# Substitutions in a minibinder against CarD

The target is the RNA polymerase-binding transcription factor CarD, from Eubacteriales.

Target sequence: MFHVGDKVVYPMHGAGIIESIEDREVFCKRSRYYIIKMILGQIKVMVPIDKAGAIGIRKITDMEGYDQVMRILSGNYKIMDKKWNKRYRENEAKLKEGNINDIAEIVNYLNYMNKKGKLSTGEKKMLVQSRQMLVSELALIKNVCYEEMERDVDKILNICEL

Starting binder: SEEEREARIFEEIIKELEKRMDEFEKKKLSRKEKVEALKKLLRKFIKEHPELSSPENNIDMFVKLQLVPLPELTEKEMEEIVKVVEEAQ

Structure prediction before any mutation:
């Protein structure tokens, strides 16, 4: 059960804040909803309380988790399967699970491969999506805006490139 | 099994909606054109899958639609989309 003010992650879509809990009727069914203000795009999403667990909504991680992500992004990427279709499916499943360390490993790997010109169109979209998920969560951990955290992450990824 | 079939159909509908919104982005359609195209797609899918017409399935669709590439739908636009789902039932 989340409370107003809780910082949460919506898998595949990023981090947001529980703005309110409201009774709403949708399709002739009255339910209680979390109203989540997503940091990316500044949109509000209504989620039935009883579906939040099945969707995989979770609280953001802590500063130790933040530090671990920064270590991953600063380090060497983790070698992944060379077979494109298997690699894509494994990474897609990891993004749906929403583990921040896995997301960071995916961002690190795909960023490196993108700079080498070795990403498919689907993997380029996955890099954009995974980076947005990661940056949005990190921004809420540090209590900074998305754009500030995006610049910090970009600096780390570009430095490791050199 | 029936629940598994419905879930698979929902996944296919959502994937098609995402694909079509991506195509609309490439065509640089206006926001109004995208909303109208979304409404037409939803009418078509609901008509093709009348077995999905239940309060639970409609709510699942509603939650997923908020996250399709028109994430900035106004409350009025969202009400219009809900009405399309209700009317196509």
């Amino acid at each position: 059960m989340f409370h107003v003010g809780d910082k949460v992650v919506y898998p595949m879509h990023g981090a947001g804040i529980i703005e309110s809990i409201e009774d709403r009727e949708v399709f002739c069914k009255r339910s209680r909803y979390y109203i989540i203000k997503m940091i990316l795009g500044q949109i509000k999403v209504m989620v039935p309380i009883d579906k939040a667990g099945a969707i995989g909504i979770r609280k953001i991680t802590d500063m130790e988790g933040y530090d671990q992500v920064m270590r991953i992004l600063s380090g060497n990427y983790k070698i992944m399967d060379k077979k494109w279709n298997k690699r894509y499916r494994e990474n897609e499943a990891k993004l749906k699970e929403g583990n921040i360390n896995d997301i960071a490993e995916i961002v690190n790997y795909l960023n490196y491969m993108n700079k080498k010109g070795k990403l498919s169109t689907g993997e380029k979209k996955m890099l954009v999506q995974s980076r947005q998920m990661l940056v949005s969560e990190l921004a809420l951990i540090k209590n900074v805006c998305y754009e500030e955290m995006e610049r910090d992450v970009d600096k780390i990824l570009n430095i490791c490139e050199l | 099994s029936e629940e598994e079939r419905e879930a698979r159909i929902f996944e296919e509908i959502i994937k098609e909606l995402e694909k079509r919104m991506d195509e609309f982005e490439k065509k640089k359609l206006s926001r109004k054109e995208k909303v109208e195209a979304l409404k037409k797609l939803l009418r078509k899918f609901i008509k093709e899958h009348p077995e999905l017409s239940s309060p639970e399935n409609n709510i699942d669709m509603f939650v997923k639609l908020q996250l399709v590439p028109l994430p900035e739908l106004t409350e009025k636009e969202m009400e219009e989309i809900v009405k399309v789902v209700e009317e196509a039932q």

All structures and outcomes here are computed, so each change in binding is a prediction rather than a measurement.

## Phe10Ile and Val63Ile

The first mutant has isoleucine in place of both Phe10 and Val63. In the binder, Phe10 makes no lasting target contact, while Val63, on helix 3, touches CarD's Pro48.

The modelled interface improves greatly, and this mutant becomes the parent for further substitutions. Ile63 keeps the Pro48 contact and adds CarD's Lys51 and Ile55, although binder residues Ile59 and Asp60 let go of Lys51. The extra carbon plausibly extends the hydrophobic packing, but Ile10 may also contribute.

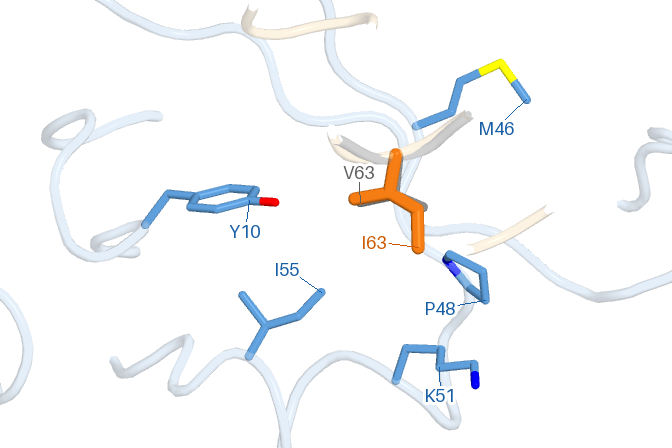
Val63Ile near CarD's Pro48, Lys51 and Ile55, with the old side chain gray, the new one orange and target residues blue. In every panel, a dashed line is a polar contact in that particular model; the text follows the consensus of the predictions, so the two can differ.

## Ile63Gln and Gln66Tyr

Glutamine goes in place of that Ile63, and tyrosine in place of Gln66, which lies against CarD's Val45 and Met46 and hydrogen-bonds to the Met46 backbone.

The modelled interface deteriorates sharply, leaving no reliable placement for the binder. Lost hydrophobic packing, a lost hydrogen bond or both could be responsible.

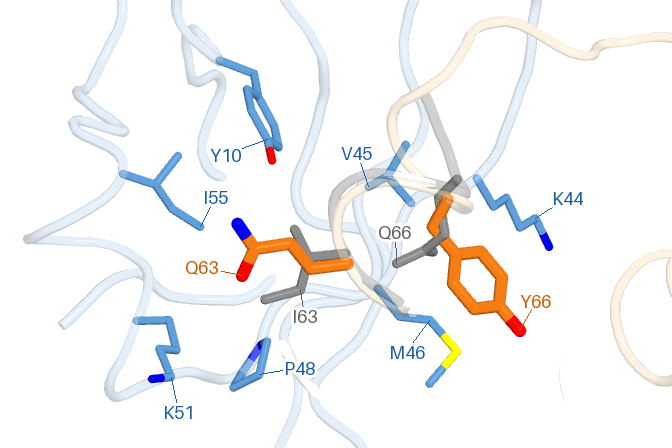
Ile63Gln and Gln66Tyr overlaid on the parent's pose, near CarD's Met46 and Pro48.

## Gln66Arg and Val85Ile

This mutant carries arginine in place of the hydrogen-bonding Gln66, and isoleucine in place of Val85, which touches CarD's Phe27 from helix 4.

A large deterioration follows, and the modelled binding position is uncertain. Arginine can donate hydrogen bonds but may be too long for this site.

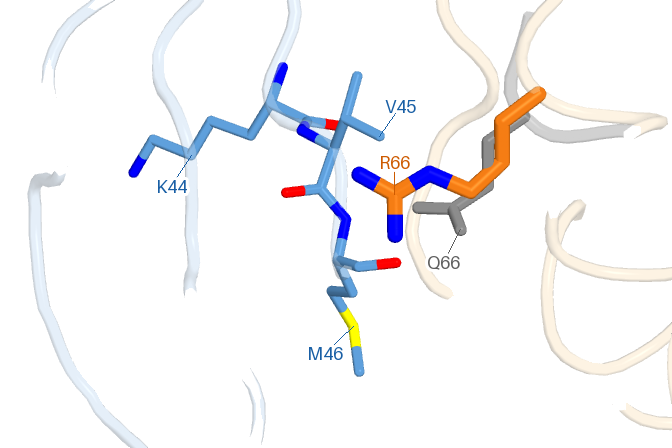
Gln66Arg overlaid on the parent's pose, beside CarD's Lys44, Val45 and Met46.

## Gln66Lys and Glu75Phe

Here lysine stands in place of Gln66, and phenylalanine in place of Glu75, a helix 4 residue in marginal contact with CarD's Arg24.

The modelled interface deteriorates severely, with no trustworthy pose. Lysine may be a poor stand-in for a neutral amide, especially near CarD's Lys44, though Phe75 could share the blame.

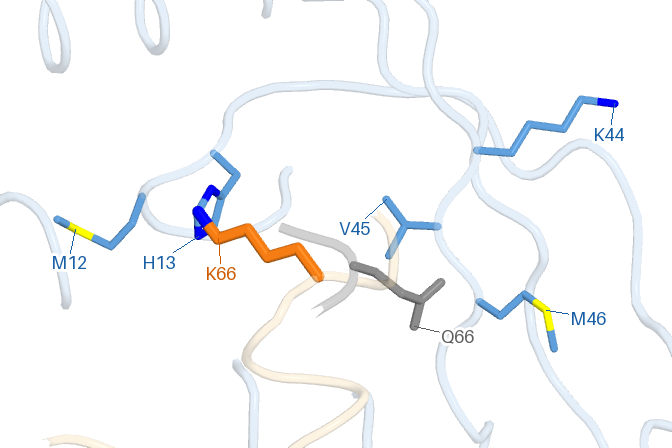
Gln66Lys overlaid on the parent's pose, near CarD's His13, Lys44 and Met46.

## Phe62Ile and Val82Ala

The binder's Phe62 rests on CarD's Val26 and Met46, and its Val82 on CarD's Phe27. The mutant has isoleucine in place of Phe62 and alanine in place of Val82.

The result is a steep deterioration, with no dependable model of the complex. Both side chains shrink, which probably leaves this hydrophobic surface poorly covered.

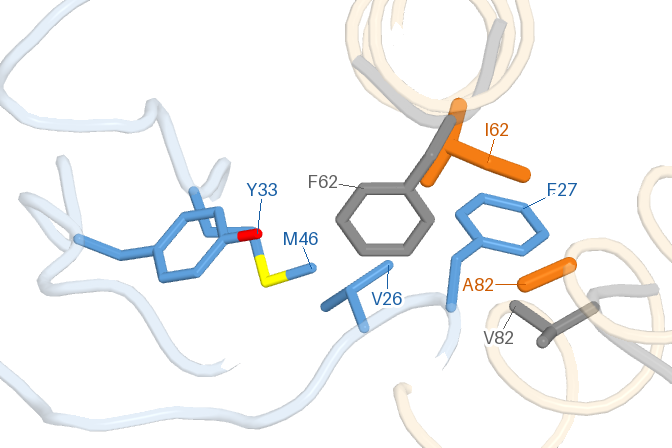
Phe62Ile and Val82Ala with CarD's Val26, Phe27 and Met46.

## Asn58Asp and Glu86Lys

Aspartate in place of Asn58 and lysine in place of Glu86 alter two binder residues that lean on CarD's Phe27.

The modelled interface deteriorates, so the parent stays. Both new residues still touch Phe27, and contact with CarD's Lys51 passes from the binder's Ile63 to Ile59. These contacts do not explain the decline.

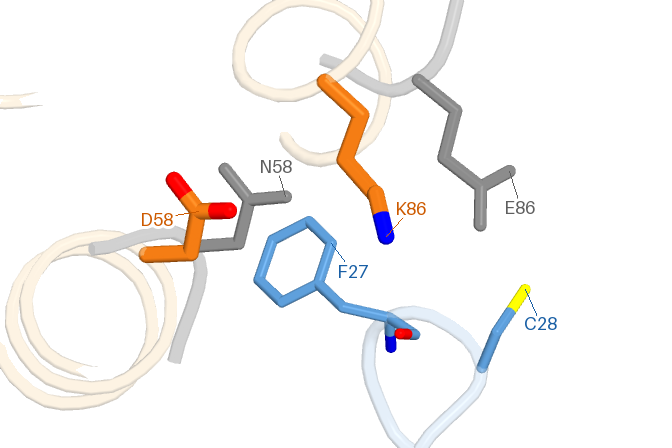
Asn58Asp and Glu86Lys beside CarD's Phe27 and Cys28.

## Leu67Phe

Next comes phenylalanine in place of Leu67, which meets CarD's Tyr10, His13 and Val45 from helix 3.

The modelled interface improves, and Phe67 is carried forward. It retains those partners and reaches CarD's Ile43, while the binder's Ile59 moves from CarD's Val26 to Phe27. This lone substitution earns the credit, probably because its ring fills a partly aromatic site more fully.

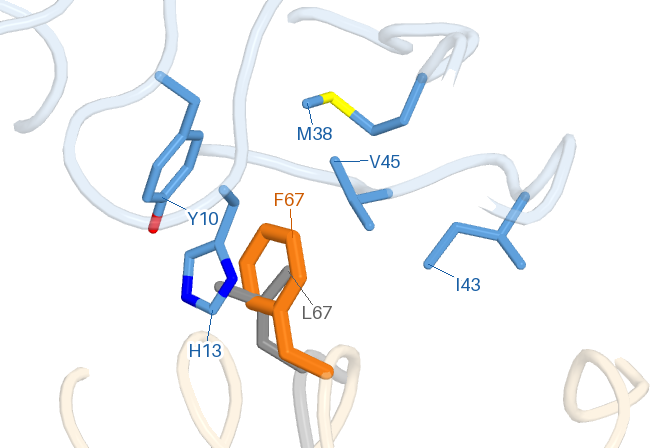
Leu67Phe among CarD's Tyr10, His13, Ile43 and Val45.

## Pro69Val and Met78Leu

This mutant has valine in place of Pro69, a helix 3 residue with no regular target partner, and leucine in place of Met78, which grazes CarD's Met46 from helix 4.

The modelled interface improves substantially, making this the new parent. Neither new residue holds a target contact, but the binder's Leu70 and Pro71 settle against CarD's Ile43, and Ile59 returns to CarD's Val26. A salt bridge from the binder's Glu75 to CarD's Arg24 is lost. The benefit looks indirect: removing a helical proline or repacking helix 4 may reposition the intervening loop.

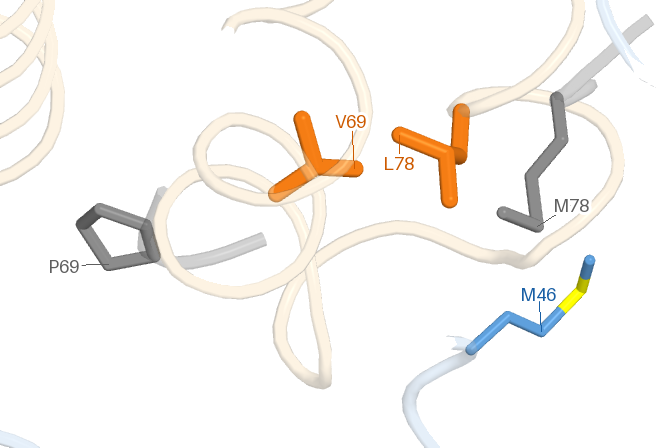
Pro69Val and Met78Leu, shown with CarD's Met46.

## Glu56Met and Phe62His

Methionine goes in place of Glu56, which has no stable target contact in this parent, and histidine in place of Phe62, the ring on CarD's Val26 and Met46.

The modelled interface deteriorates badly and the binder shifts. Neither new residue engages CarD consistently, and Ile59 leaves CarD's Val26. Histidine may be too small and polar for this patch, though Met56 cannot be cleared.

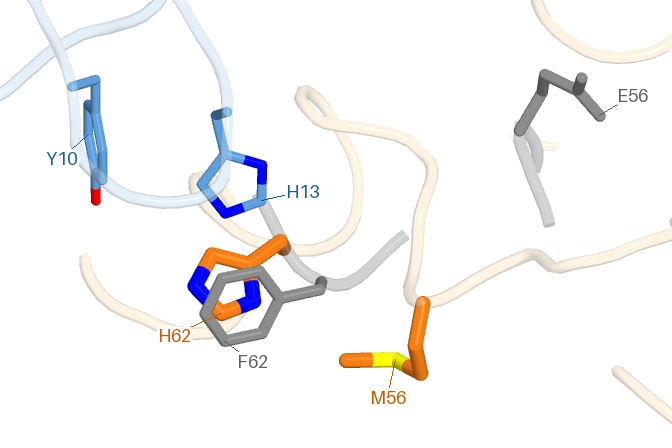
Glu56Met and Phe62His, with the parent overlaid on the mutant's pose, near CarD's Tyr10 and His13.

## Ile59Gly and Phe67Tyr

The substitutions are glycine in place of Ile59, which touches CarD's Val26, and tyrosine in place of Phe67, nestled among CarD's Tyr10, His13, Ile43 and Val45.

The deterioration is large, and no convincing complex is predicted. Glycine removes a side chain and may loosen helix 3, while tyrosine's hydroxyl may be hard to bury.

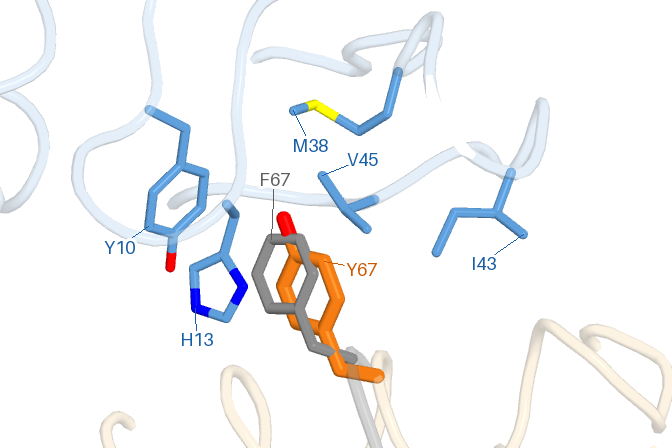
Phe67Tyr among CarD's Tyr10, His13, Ile43 and Val45.

## Glu11Asp and Glu86Arg

On helix 1, aspartate stands in place of Glu11, which forms a salt bridge with CarD's Lys96. Arginine goes in place of Glu86, beside CarD's Phe27.

The modelled interface is essentially unchanged, and the parent is retained. The shorter Asp11 drops the bridge, while Arg86 still touches Phe27. Unless the effects cancel, neither that bridge nor the charge at position 86 matters much.

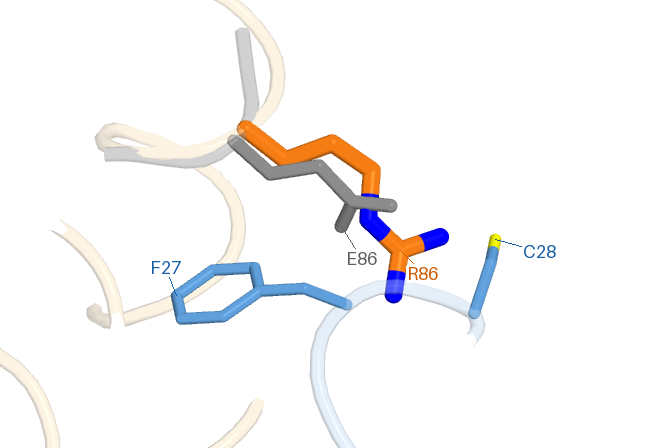
Glu86Arg beside CarD's Phe27 and Cys28.

## Phe62Ile and Glu86Arg

Arginine in place of Glu86 now accompanies isoleucine in place of Phe62, the partner of CarD's Val26 and Met46.

The modelled interface deteriorates markedly. Ile62 touches CarD's Phe27 instead, and Arg86 only brushes it. The binder's Ile59, Ile63 and Leu70 lose CarD's Val26, Ile55 and Ile43 respectively, and new salt bridges elsewhere do not compensate. Since Arg86 is tolerated in the previous mutant, losing the ring is the likelier cause.

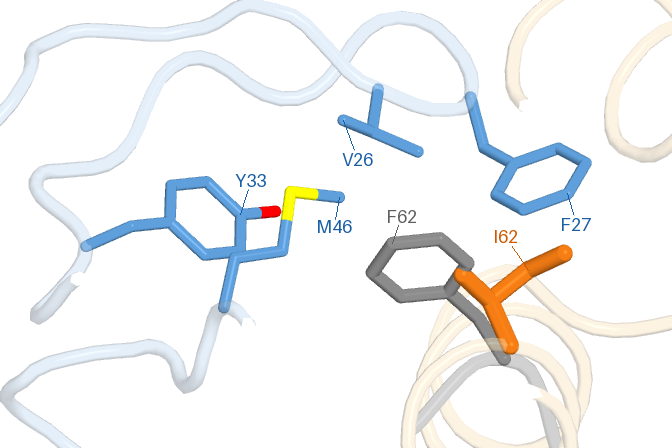
Phe62Ile with CarD's Val26, Phe27 and Met46.

## Pro71Gln

This mutant has glutamine in place of Pro71, a loop residue resting on CarD's Ile43.

The modelled interface holds about level, and the parent keeps its proline. Gln71 also reaches Ile43, suggesting that this contact does not require proline's ring.

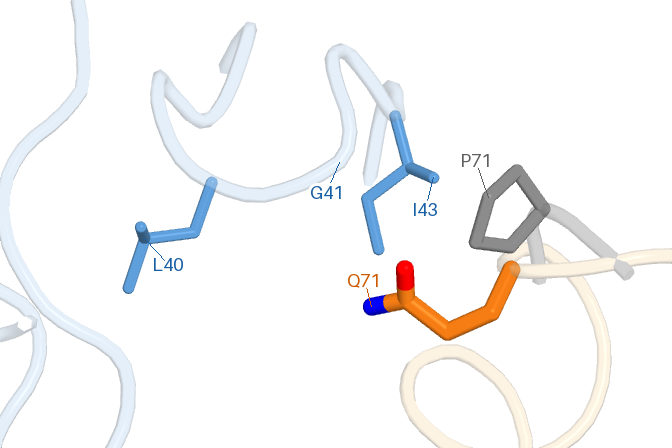
Pro71Gln near CarD's Leu40, Gly41 and Ile43.

## Lys15Ile and Glu56Met

Isoleucine goes in place of Lys15, which forms a salt bridge from helix 1 to CarD's Glu92, and methionine in place of the unengaged Glu56.

The modelled interface deteriorates greatly. Neither new residue holds on to CarD, and the binder's Ile59 and Leu70 lose their packing, although Glu75 regains its bridge to CarD's Arg24. Losing the Lys15 bridge may matter, but Met56 appears in two poor mutants and is also suspect.

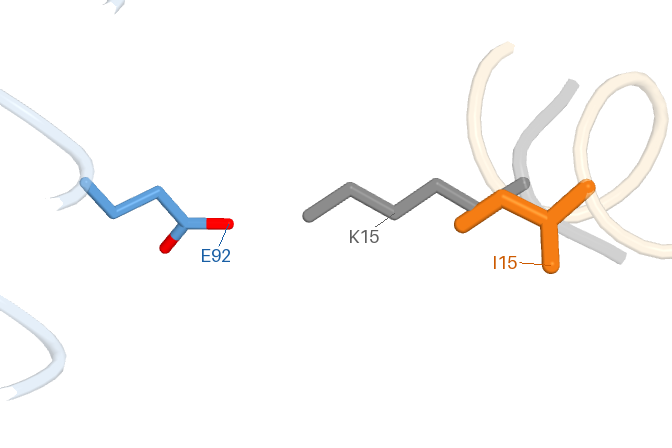
Lys15Ile opposite CarD's Glu92.

## Ile63Thr and Gln66Glu

Here threonine stands in place of Ile63, which covers CarD's Pro48 and Ile55, and glutamate in place of Gln66, which bonds to CarD's Met46 backbone.

A severe deterioration leaves the modelled pose unresolved. Threonine offers less hydrophobic surface, and glutamate, though shaped like glutamine, adds a charge and cannot donate a hydrogen bond. Either could explain the result.

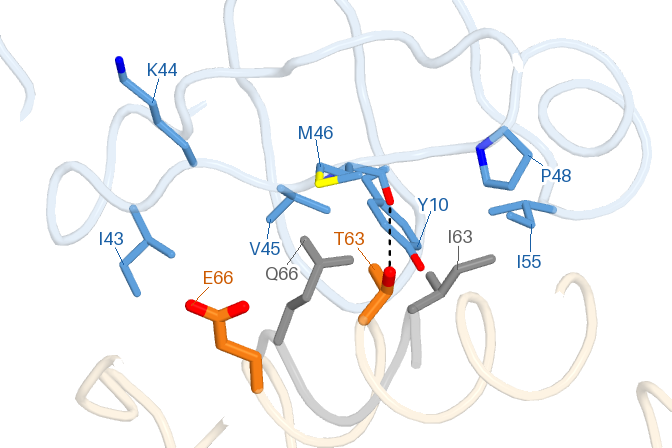
Ile63Thr and Gln66Glu near CarD's Met46, Pro48 and Ile55.

## Ile59Asp and Gln66Tyr

This mutant puts aspartate in place of Ile59, next to CarD's Val26, and tyrosine in place of Gln66, against CarD's Val45 and Met46.

The modelled interface deteriorates steeply, and the binder cannot be placed reliably. Aspartate probably suits a hydrophobic neighbour poorly, and tyrosine is unlikely to reproduce glutamine's bonding geometry.

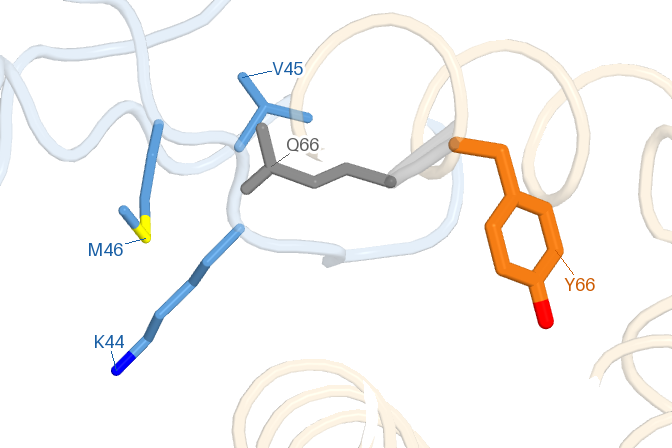
Gln66Tyr overlaid on the parent's pose, beside CarD's Lys44, Val45 and Met46.

## The resulting design

The best design combines Phe10Ile, Val63Ile, Leu67Phe, Pro69Val and Met78Leu. Its interface is predicted with confidence and improves greatly on the starting model.

Final sequence: SEEEREARIIEEIIKELEKRMDEFEKKKLSRKEKVEALKKLLRKFIKEHPELSSPENNIDMFIKLQFVVLPELTEKELEEIVKVVEEAQ

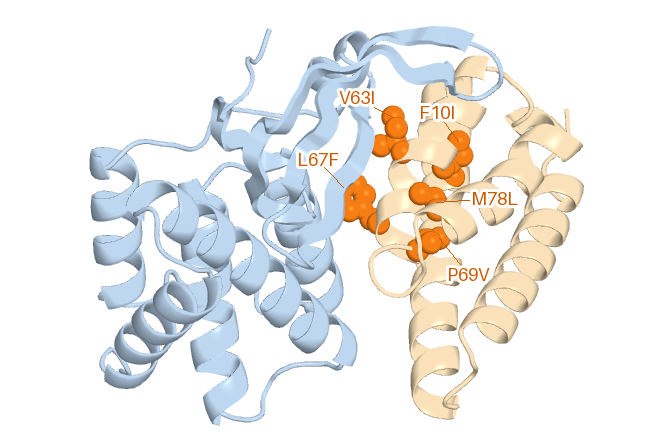
The whole complex, with CarD pale blue, the binder pale orange and the substituted side chains as orange spheres.

## What CarD wants from a binder

The predictions favor a largely hydrophobic face on helix 3: Ile59 against CarD's Val26, Phe62 against Val26 and Met46, Ile63 against Pro48 and Ile55, and Phe67 among Tyr10, His13, Ile43 and Val45. Within that face, Gln66 supplies a neutral amide that bonds to CarD's Met46 backbone.

Around this core, the binder's Asn58, Val82, Val85 and Glu86 gather on CarD's Phe27, and its Leu70 and Pro71 cover CarD's Ile43. Positions 71 and 86 appear to allow some variation. The binder's Glu11 salt bridge looks dispensable, while Lys15 is safer kept.

The models argue against smaller or more polar residues at binder positions 59, 62 and 63, and against replacing Gln66. They also cast doubt on methionine at 56. These warnings all come from paired substitutions, so they are firmest where the pattern recurs most: keep the phenyl ring at 62 and the glutamine at 66.